Interviewer: The target is ElfA, the laminin-binding fimbrial subunit of Escherichia coli O157:H7. What kind of surface does the 73-residue minibinder cover?

Designer: A patchwork of loops and neighbouring strands, where polar and charged side chains mix with hydrophobic ones. All structures and effects here are computed, and none is measured by experiment.

Interviewer: The target sequence is ADDNAITDGSVTFNGKVIAPACTLVAATKDSVVTLPDVSATKLQTNGQVSGVQTDVPIELKDCDTTVTKNATFTFNGTADTTQITAFANQASSDAATNVALQMYMNDGTTAIKPDTETGNILLQDGDQTLTFKVDYIATGKATSGNVNAVTNFHINYY

The starting binder is LLELKLDRALEPSGGSEDGTTYSLIVPEADAREILSADRVRLTDINGRVFEAESVLAFEVDPDKWVVAFRRIN

The two are predicted to dock like this:
Amino acid sequence: ADDNAITDGSVTFNGKVIAPACTLVAATKDSVVTLPDVSATKLQTNGQVSGVQTDVPIELKDCDTTVTKNATFTFNGTADTTQITAFANQASSDAATNVALQMYMNDGTTAIKPDTETGNILLQDGDQTLTFKVDYIATGKATSGNVNAVTNFHINYY
Amino acid sequence: LLELKLDRALEPSGGSEDGTTYSLIVPEADAREILSADRVRLTDINGRVFEAESVLAFEVDPDKWVVAFRRIN
């Protein structure tokens, strides 16, 4: 037997079951974000972003920070195989190649990876809009075409 | 309107070509103070005035929060 390969330690489980602190505005549940067209000349080499970031607003209402102070987001989706922090282009026709979509926190630089929980985001009482950002990112020399991706997101309250 | 004087110079975050996004790293208490206001005006150490929109604060390390915003002035 290979018992000498086991980890010699303990696993501590800490957790909390909470009620949702906020209500997600219904329009946000099925939102569509349209990015502006960008020239392939901005997307010539792996890792190059266009620099034209588009807001991704998520509207919350009736937040009660006496219940929880923080939220985190997980944006589910298919990661690009080259830029693994980006969402793969899933356009069904006339698809651009060598390009993906990178989400960011509102600072425009902290990447949000598919299926990965964000850091804690500070909540306000009442209504608020949490605005993320998205940009094109090249995974090589991009070709012209359509870019599309779908993400489902989940909010955890802490 | 919240007005705060900062002890540092603010620089653009660097992700966007338009240079309108700024951020600073502060303790949670400061992040919460900034986030609590409907409108925020920050003055950096060089006297530059930043009127903020789309303010969001997120934690990157214990008691280190990024407060990021779009400058509208």

How do they meet?

Designer: Binder L56, A57, F58, E59 and W65 lie against the target loops spanning M105 to T110 and N120 to Q124. A binder helix also reaches target L122 and Q124, while binder residues S13 to T21 run past target G51, Q53 and D107. Each variant is built on the baseline, the best design so far, and compared with it.

Interviewer: Relative to the starting baseline, is L35V+V66I predicted to be a tighter or a looser binder?

Designer: Tighter, so both mutations are carried forward. In the binder helix, the smaller V35 still rests on target L122 and keeps the backbone hydrogen bond to Q124, though it packs less against Q124 than leucine does. On a binder strand, I66 grazes target T110 as well as D107. The pair may simply fit better, but neither mutation can be credited alone.

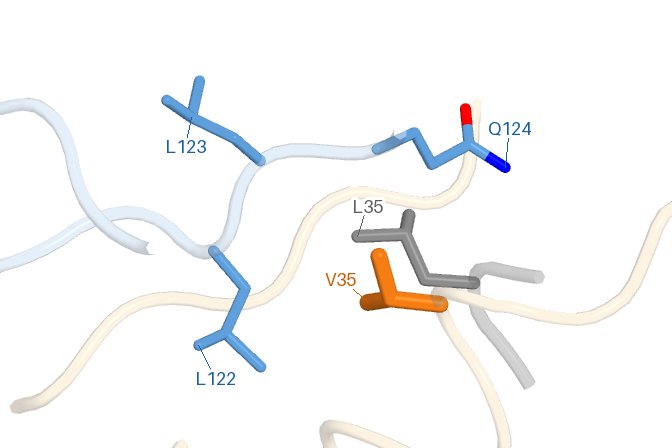
Binder L35V near target L122, L123 and Q124, with the old side chain gray, the new one orange and target residues blue. Here and below, any dashes link polar atoms that lie close in one sampled model; the text counts only contacts that most of the models share.

Interviewer: What does A31I do to the predicted strength of the complex?

Designer: Weakens it greatly. Binder A31, in the same helix, just brushes target L122, and isoleucine leaves no reliable pose. A larger hydrophobic group might seem a natural partner for leucine, but I infer that there is too little room for it.

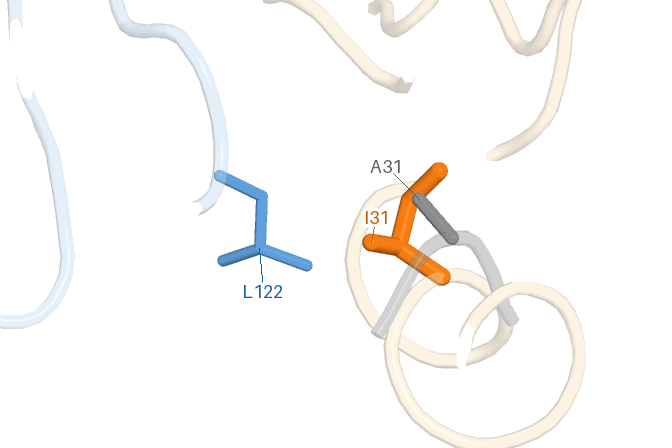
Binder A31I beside target L122.

Interviewer: Would you expect F69Y to destabilise the complex?

Designer: Yes, it is likely much less stable. Binder F69, on a strand, has only a glancing contact with target N106, yet the tyrosine variant cannot be placed with confidence. The added hydroxyl may disturb the binder's own packing; the interface contacts don't explain it.

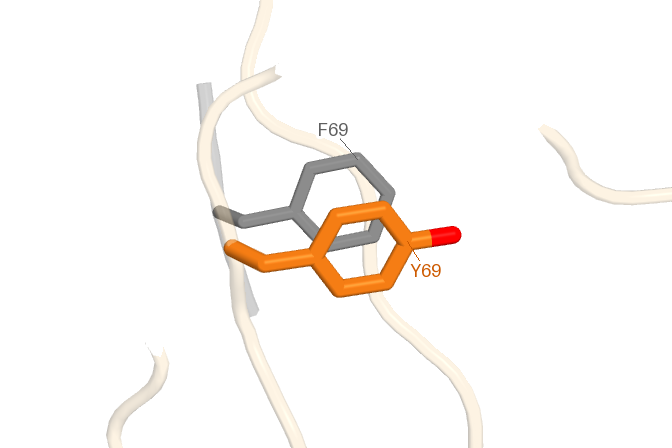
Binder F69Y, with no target residue close enough to draw.

Interviewer: Is T21K+S36I expected to bind more tightly or more loosely?

Designer: Far more loosely, with no dependable pose. Binder T21 sits on a strand, against target D107, and hydrogen-bonds to target K133. Lysine there could attract the aspartate but also repel K133. Binder S36, in the helix, only skims target Q124, so its mutation is less conspicuous, but either could be responsible.

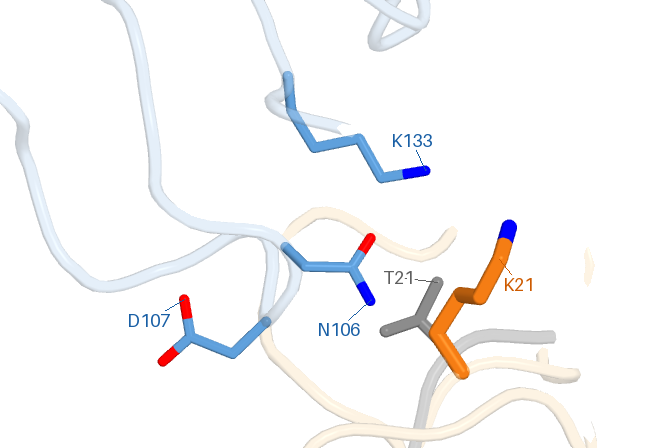
Binder T21K near target N106, D107 and K133.

Interviewer: How does S23Q+L56I affect the modelled complex?

Designer: It weakens it substantially. Binder L56 nestles among target N106, I121 and L130, and isoleucine loses I121. On another strand, Q23 adds just a light touch on target T109 to serine's on D107. The hydrogen bonds from binder E17 to target G51 and binder T21 to target K133 also disappear. Branching nearer the backbone at 56 may unsettle the fit, though Q23 could contribute.

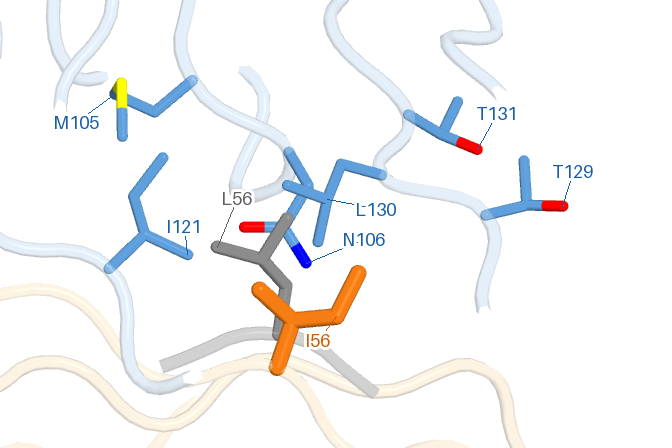
Binder L56I among target M105, N106, I121, T129, L130 and T131.

Interviewer: Would E17M be expected to destabilise the complex?

Designer: Yes, it likely does. Binder E17 lies in a loop and forms a salt bridge with target K42. Methionine retains the packing and backbone hydrogen bond with target G51, but it has no charge to offer the lysine, which probably accounts for the loss.

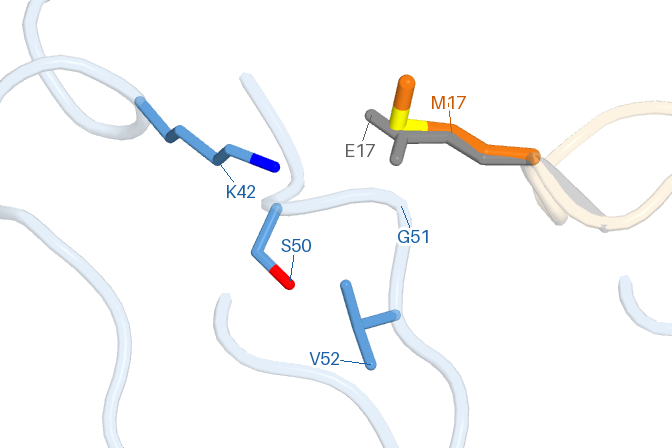
Binder E17M near target K42, S50, G51 and V52.

Interviewer: Against the baseline, is G15S+N46D tighter or looser in the prediction?

Designer: Looser. Binder G15, on a strand, makes a backbone hydrogen bond to target Q53. Serine gives that up and leans on target G51, which binder E17 stops packing against. Binder S13 and G14 gain hydrogen bonds around target D107 and T109, apparently without compensating. Loop position 46 has no lasting target contact either way, but its new charge could still matter.

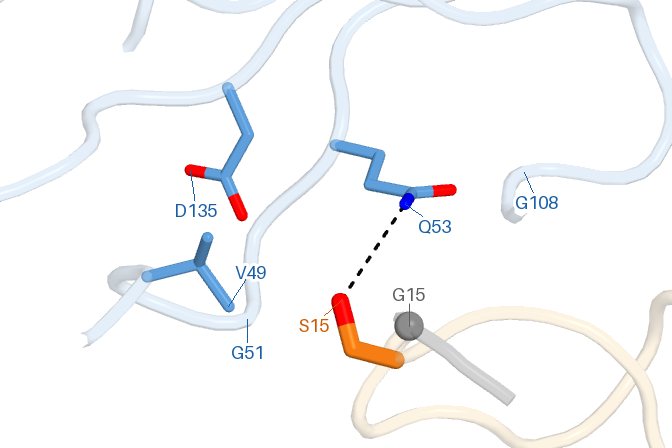
Binder G15S near target V49, G51, Q53, G108 and D135.

Interviewer: What does A57V do to the predicted strength?

Designer: Reduces it sharply. Binder A57 pairs its backbone with that of target L122 and packs against the same residue. Valine preserves both interactions, so the contacts don't account for the drop. Possibly the larger side chain strains a close fit.

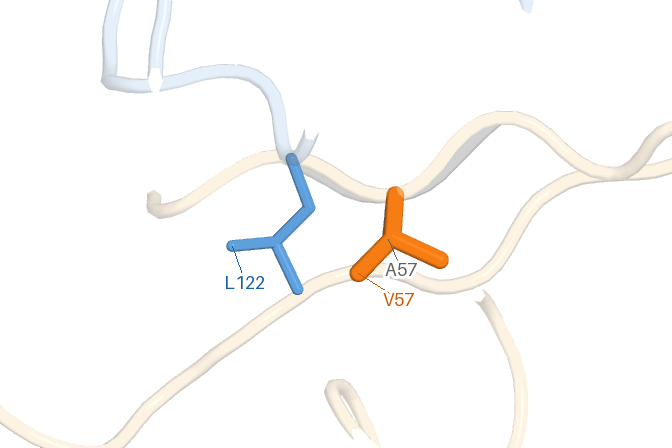
Binder A57V beside target L122.

Interviewer: Would you expect T21E to make the complex less stable?

Designer: Yes, likely much less, and no convincing pose emerges. Glutamate could pair with target K133, but it would also face the negative D107. With the earlier lysine variant, this suggests that a short, neutral threonine suits a spot between opposite charges better than a long, charged side chain.

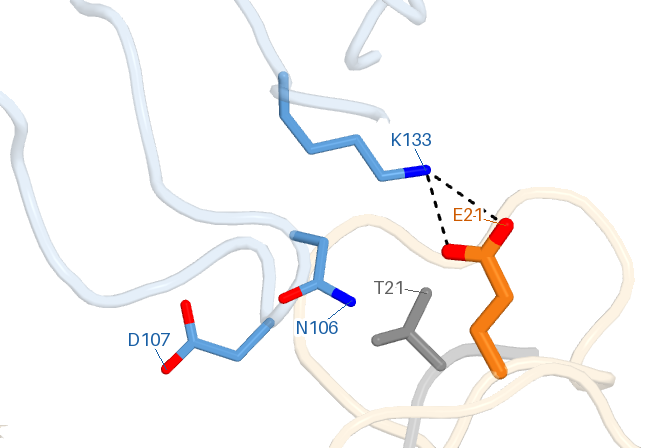
Binder T21E near target N106, D107 and K133.

Interviewer: Is G15Y predicted to be a tighter or a looser binder?

Designer: Tighter, and it joins L35V+V66I in the baseline. Binder Y15 makes a backbone-to-backbone hydrogen bond with target Q53, a partner the serine variant loses. There are apparent costs: binder E17 leaves target G51, binder L56 leaves target I121, and binder D18 approaches the like-charged target D55. The ring has no clear packing partner, so I tentatively attribute the gain to a better-seated backbone.

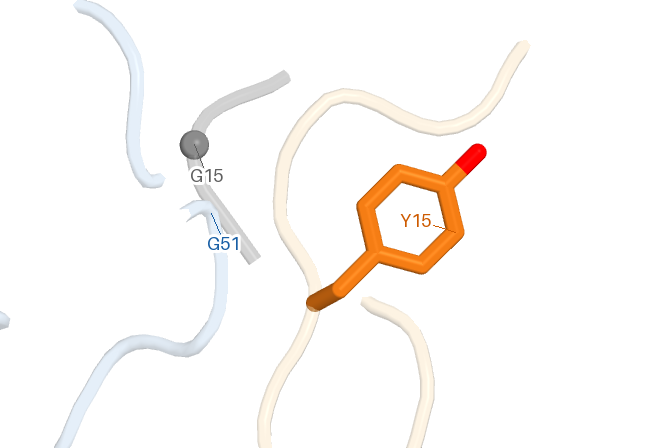
Binder G15Y near target G51, with the old binder laid onto the new pose.

Interviewer: What effect does T20I+S36N have on the computed strength of the complex?

Designer: It lowers it. Binder strand position 20 makes no persistent target contact as threonine or isoleucine. In the helix, N36 brushes target Q124, which serine in this baseline does not. These small differences don't explain the result or show which mutation causes it.

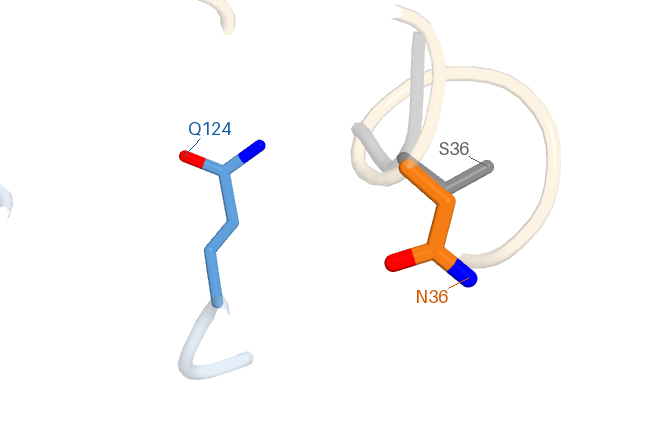
Binder S36N beside target Q124.

Interviewer: Do you expect W65Y to destabilise the complex?

Designer: Yes, likely to a large degree. Binder W65 spreads from its strand across target N120 and L122. Tyrosine keeps L122 but trades the N120 packing for a hydrogen bond. Binder F58 then loses target I121, and binder E59 and T21 lose hydrogen bonds to target N120 and K133. New contacts, including binder R32 with target K69 and N70, don't make up for it. The broad indole probably supports its neighbours better than the smaller ring can.

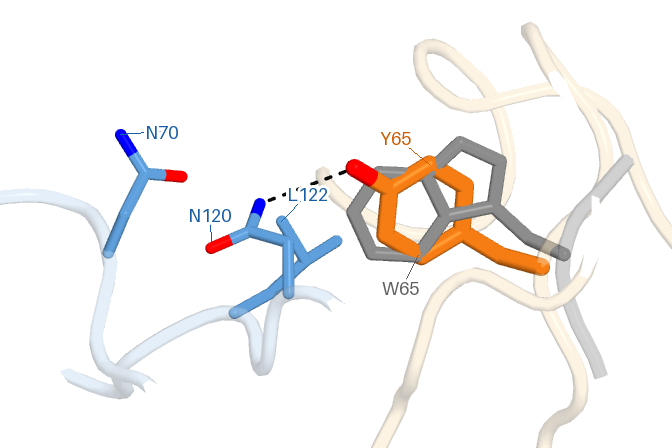
Binder W65Y near target N70, N120 and L122.

Interviewer: Is L56G+W65Y expected to be tighter or looser than the baseline?

Designer: Much looser. Glycine removes the side chain that meets target N106 and L130, while Y65 again hydrogen-bonds to target N120. The pose shifts: binder R32 reaches target K69 and N70, binder S13 loses its hydrogen bonds to target D107 and T109, and binder Y15 releases target Q53. Since W65Y is so costly alone, this doesn't reveal the glycine's share.

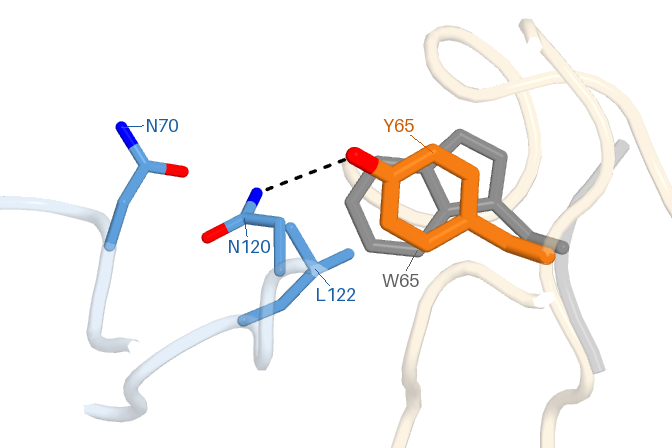
Binder W65Y in the L56G+W65Y variant, near target N70, N120 and L122.

Interviewer: What does S36N+W65Y do to the predicted complex?

Designer: Weakens it severely. Binder N36 finds no regular target partner, and Y65 makes the same trade at target N120. Binder R32 gains target N70 and binder L56 regains target I121, but the hydrogen bonds from binder Y15 to target Q53 and binder T21 to target K133 are gone. Losing tryptophan is probably enough to explain this.

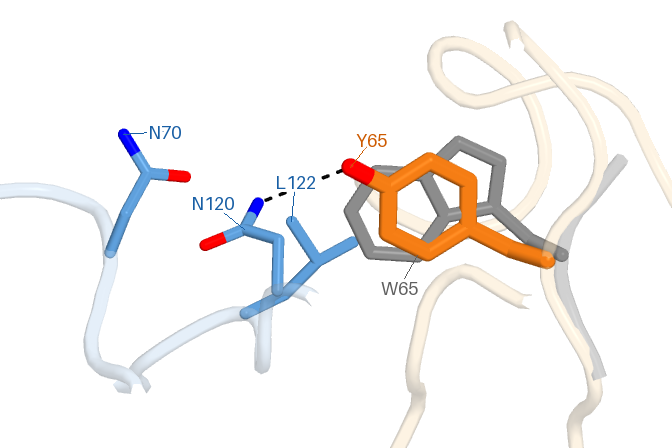
Binder W65Y in the S36N+W65Y variant, near target N70, N120 and L122.

Interviewer: Would you expect L56G by itself to destabilise the complex?

Designer: Yes, the predicted loss is large, with no trustworthy pose. Glycine cannot cover target N106 and L130 as leucine does, and it may loosen the binder strand too. Together with the isoleucine variant, this suggests that both the bulk and the shape of leucine matter.

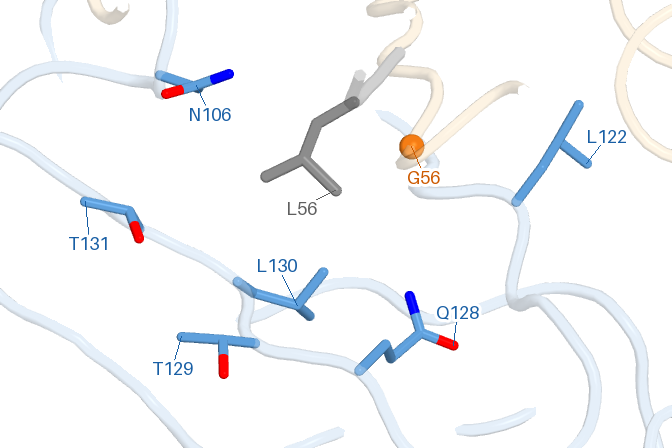
Binder L56G near target N106, L122, Q128, T129, L130 and T131.

Interviewer: Is A57S modelled as a tighter or a looser binder?

Designer: Far looser, and its placement is uncertain. Serine would put a polar hydroxyl where alanine's methyl meets the hydrophobic target L122. As valine also fares badly, the position seems to need something both small and nonpolar.

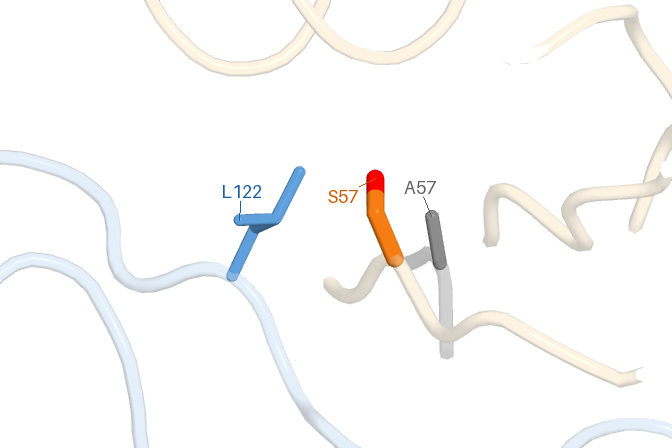
Binder A57S beside target L122.

Interviewer: What does E53D do to the expected strength of the complex?

Designer: Weakens it considerably. Binder loop position 53 has no sustained target contact with either acid, and binder L56 even regains target I121. The contacts offer no explanation, though the shorter side chain might alter the loop leading into that strand.

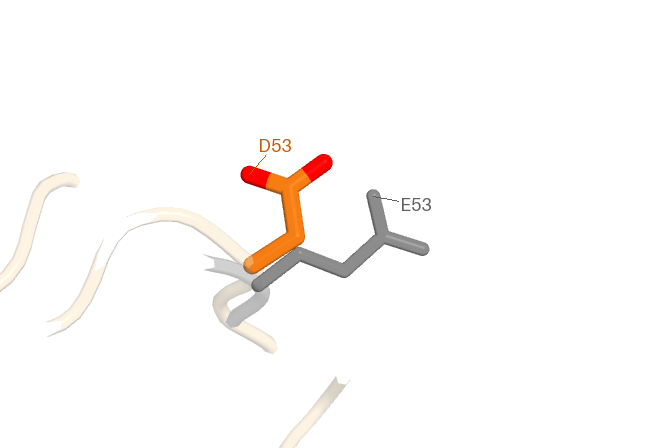
Binder E53D, with no target residue close enough to draw.

Interviewer: Which design comes out best overall?

Designer: G15Y+L35V+V66I, predicted to bind far better than the start, with a confidently modelled interface. Its sequence is LLELKLDRALEPSGYSEDGTTYSLIVPEADAREIVSADRVRLTDINGRVFEAESVLAFEVDPDKWIVAFRRIN

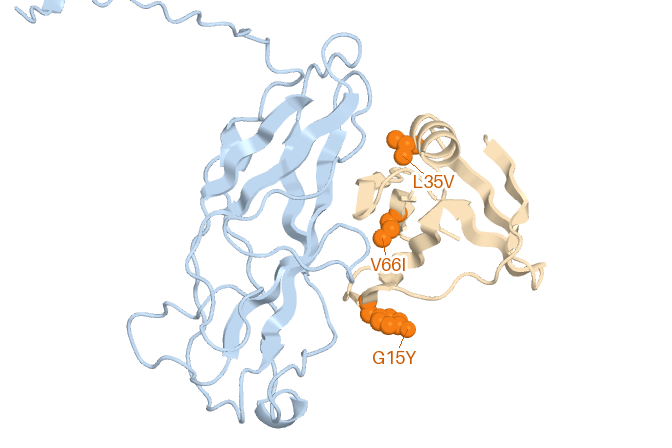
The whole final complex, with the target pale blue, the binder pale orange and the side chains that differ from the start as orange spheres.

Interviewer: So what does this target want from a binder?

Designer: The predictions favor a close fit around target N120 to L122 and N106 to D107. On the binder, that means leucine at 56, a small nonpolar alanine at 57 and a broad tryptophan at 65. Binder F58 adds packing, and A57, E59 and A68 supply backbone hydrogen bonds, though 58, 59 and 68 are not varied here.

Around that core, they favor a short, neutral T21 between target D107 and K133, Y15 with its backbone paired to target Q53, and V35 together with I66. Binder R70 keeps a salt bridge to target D55. Glutamate is preferred to methionine at 17, although it is not among the final design's main contacts.

They argue against extra bulk at binder 31 or 57, a hydroxyl at 57, long charged side chains at 21, and smaller residues at 56 or 65. Even conservative mutations with little or no target contact, such as F69Y and E53D, can carry a large predicted cost.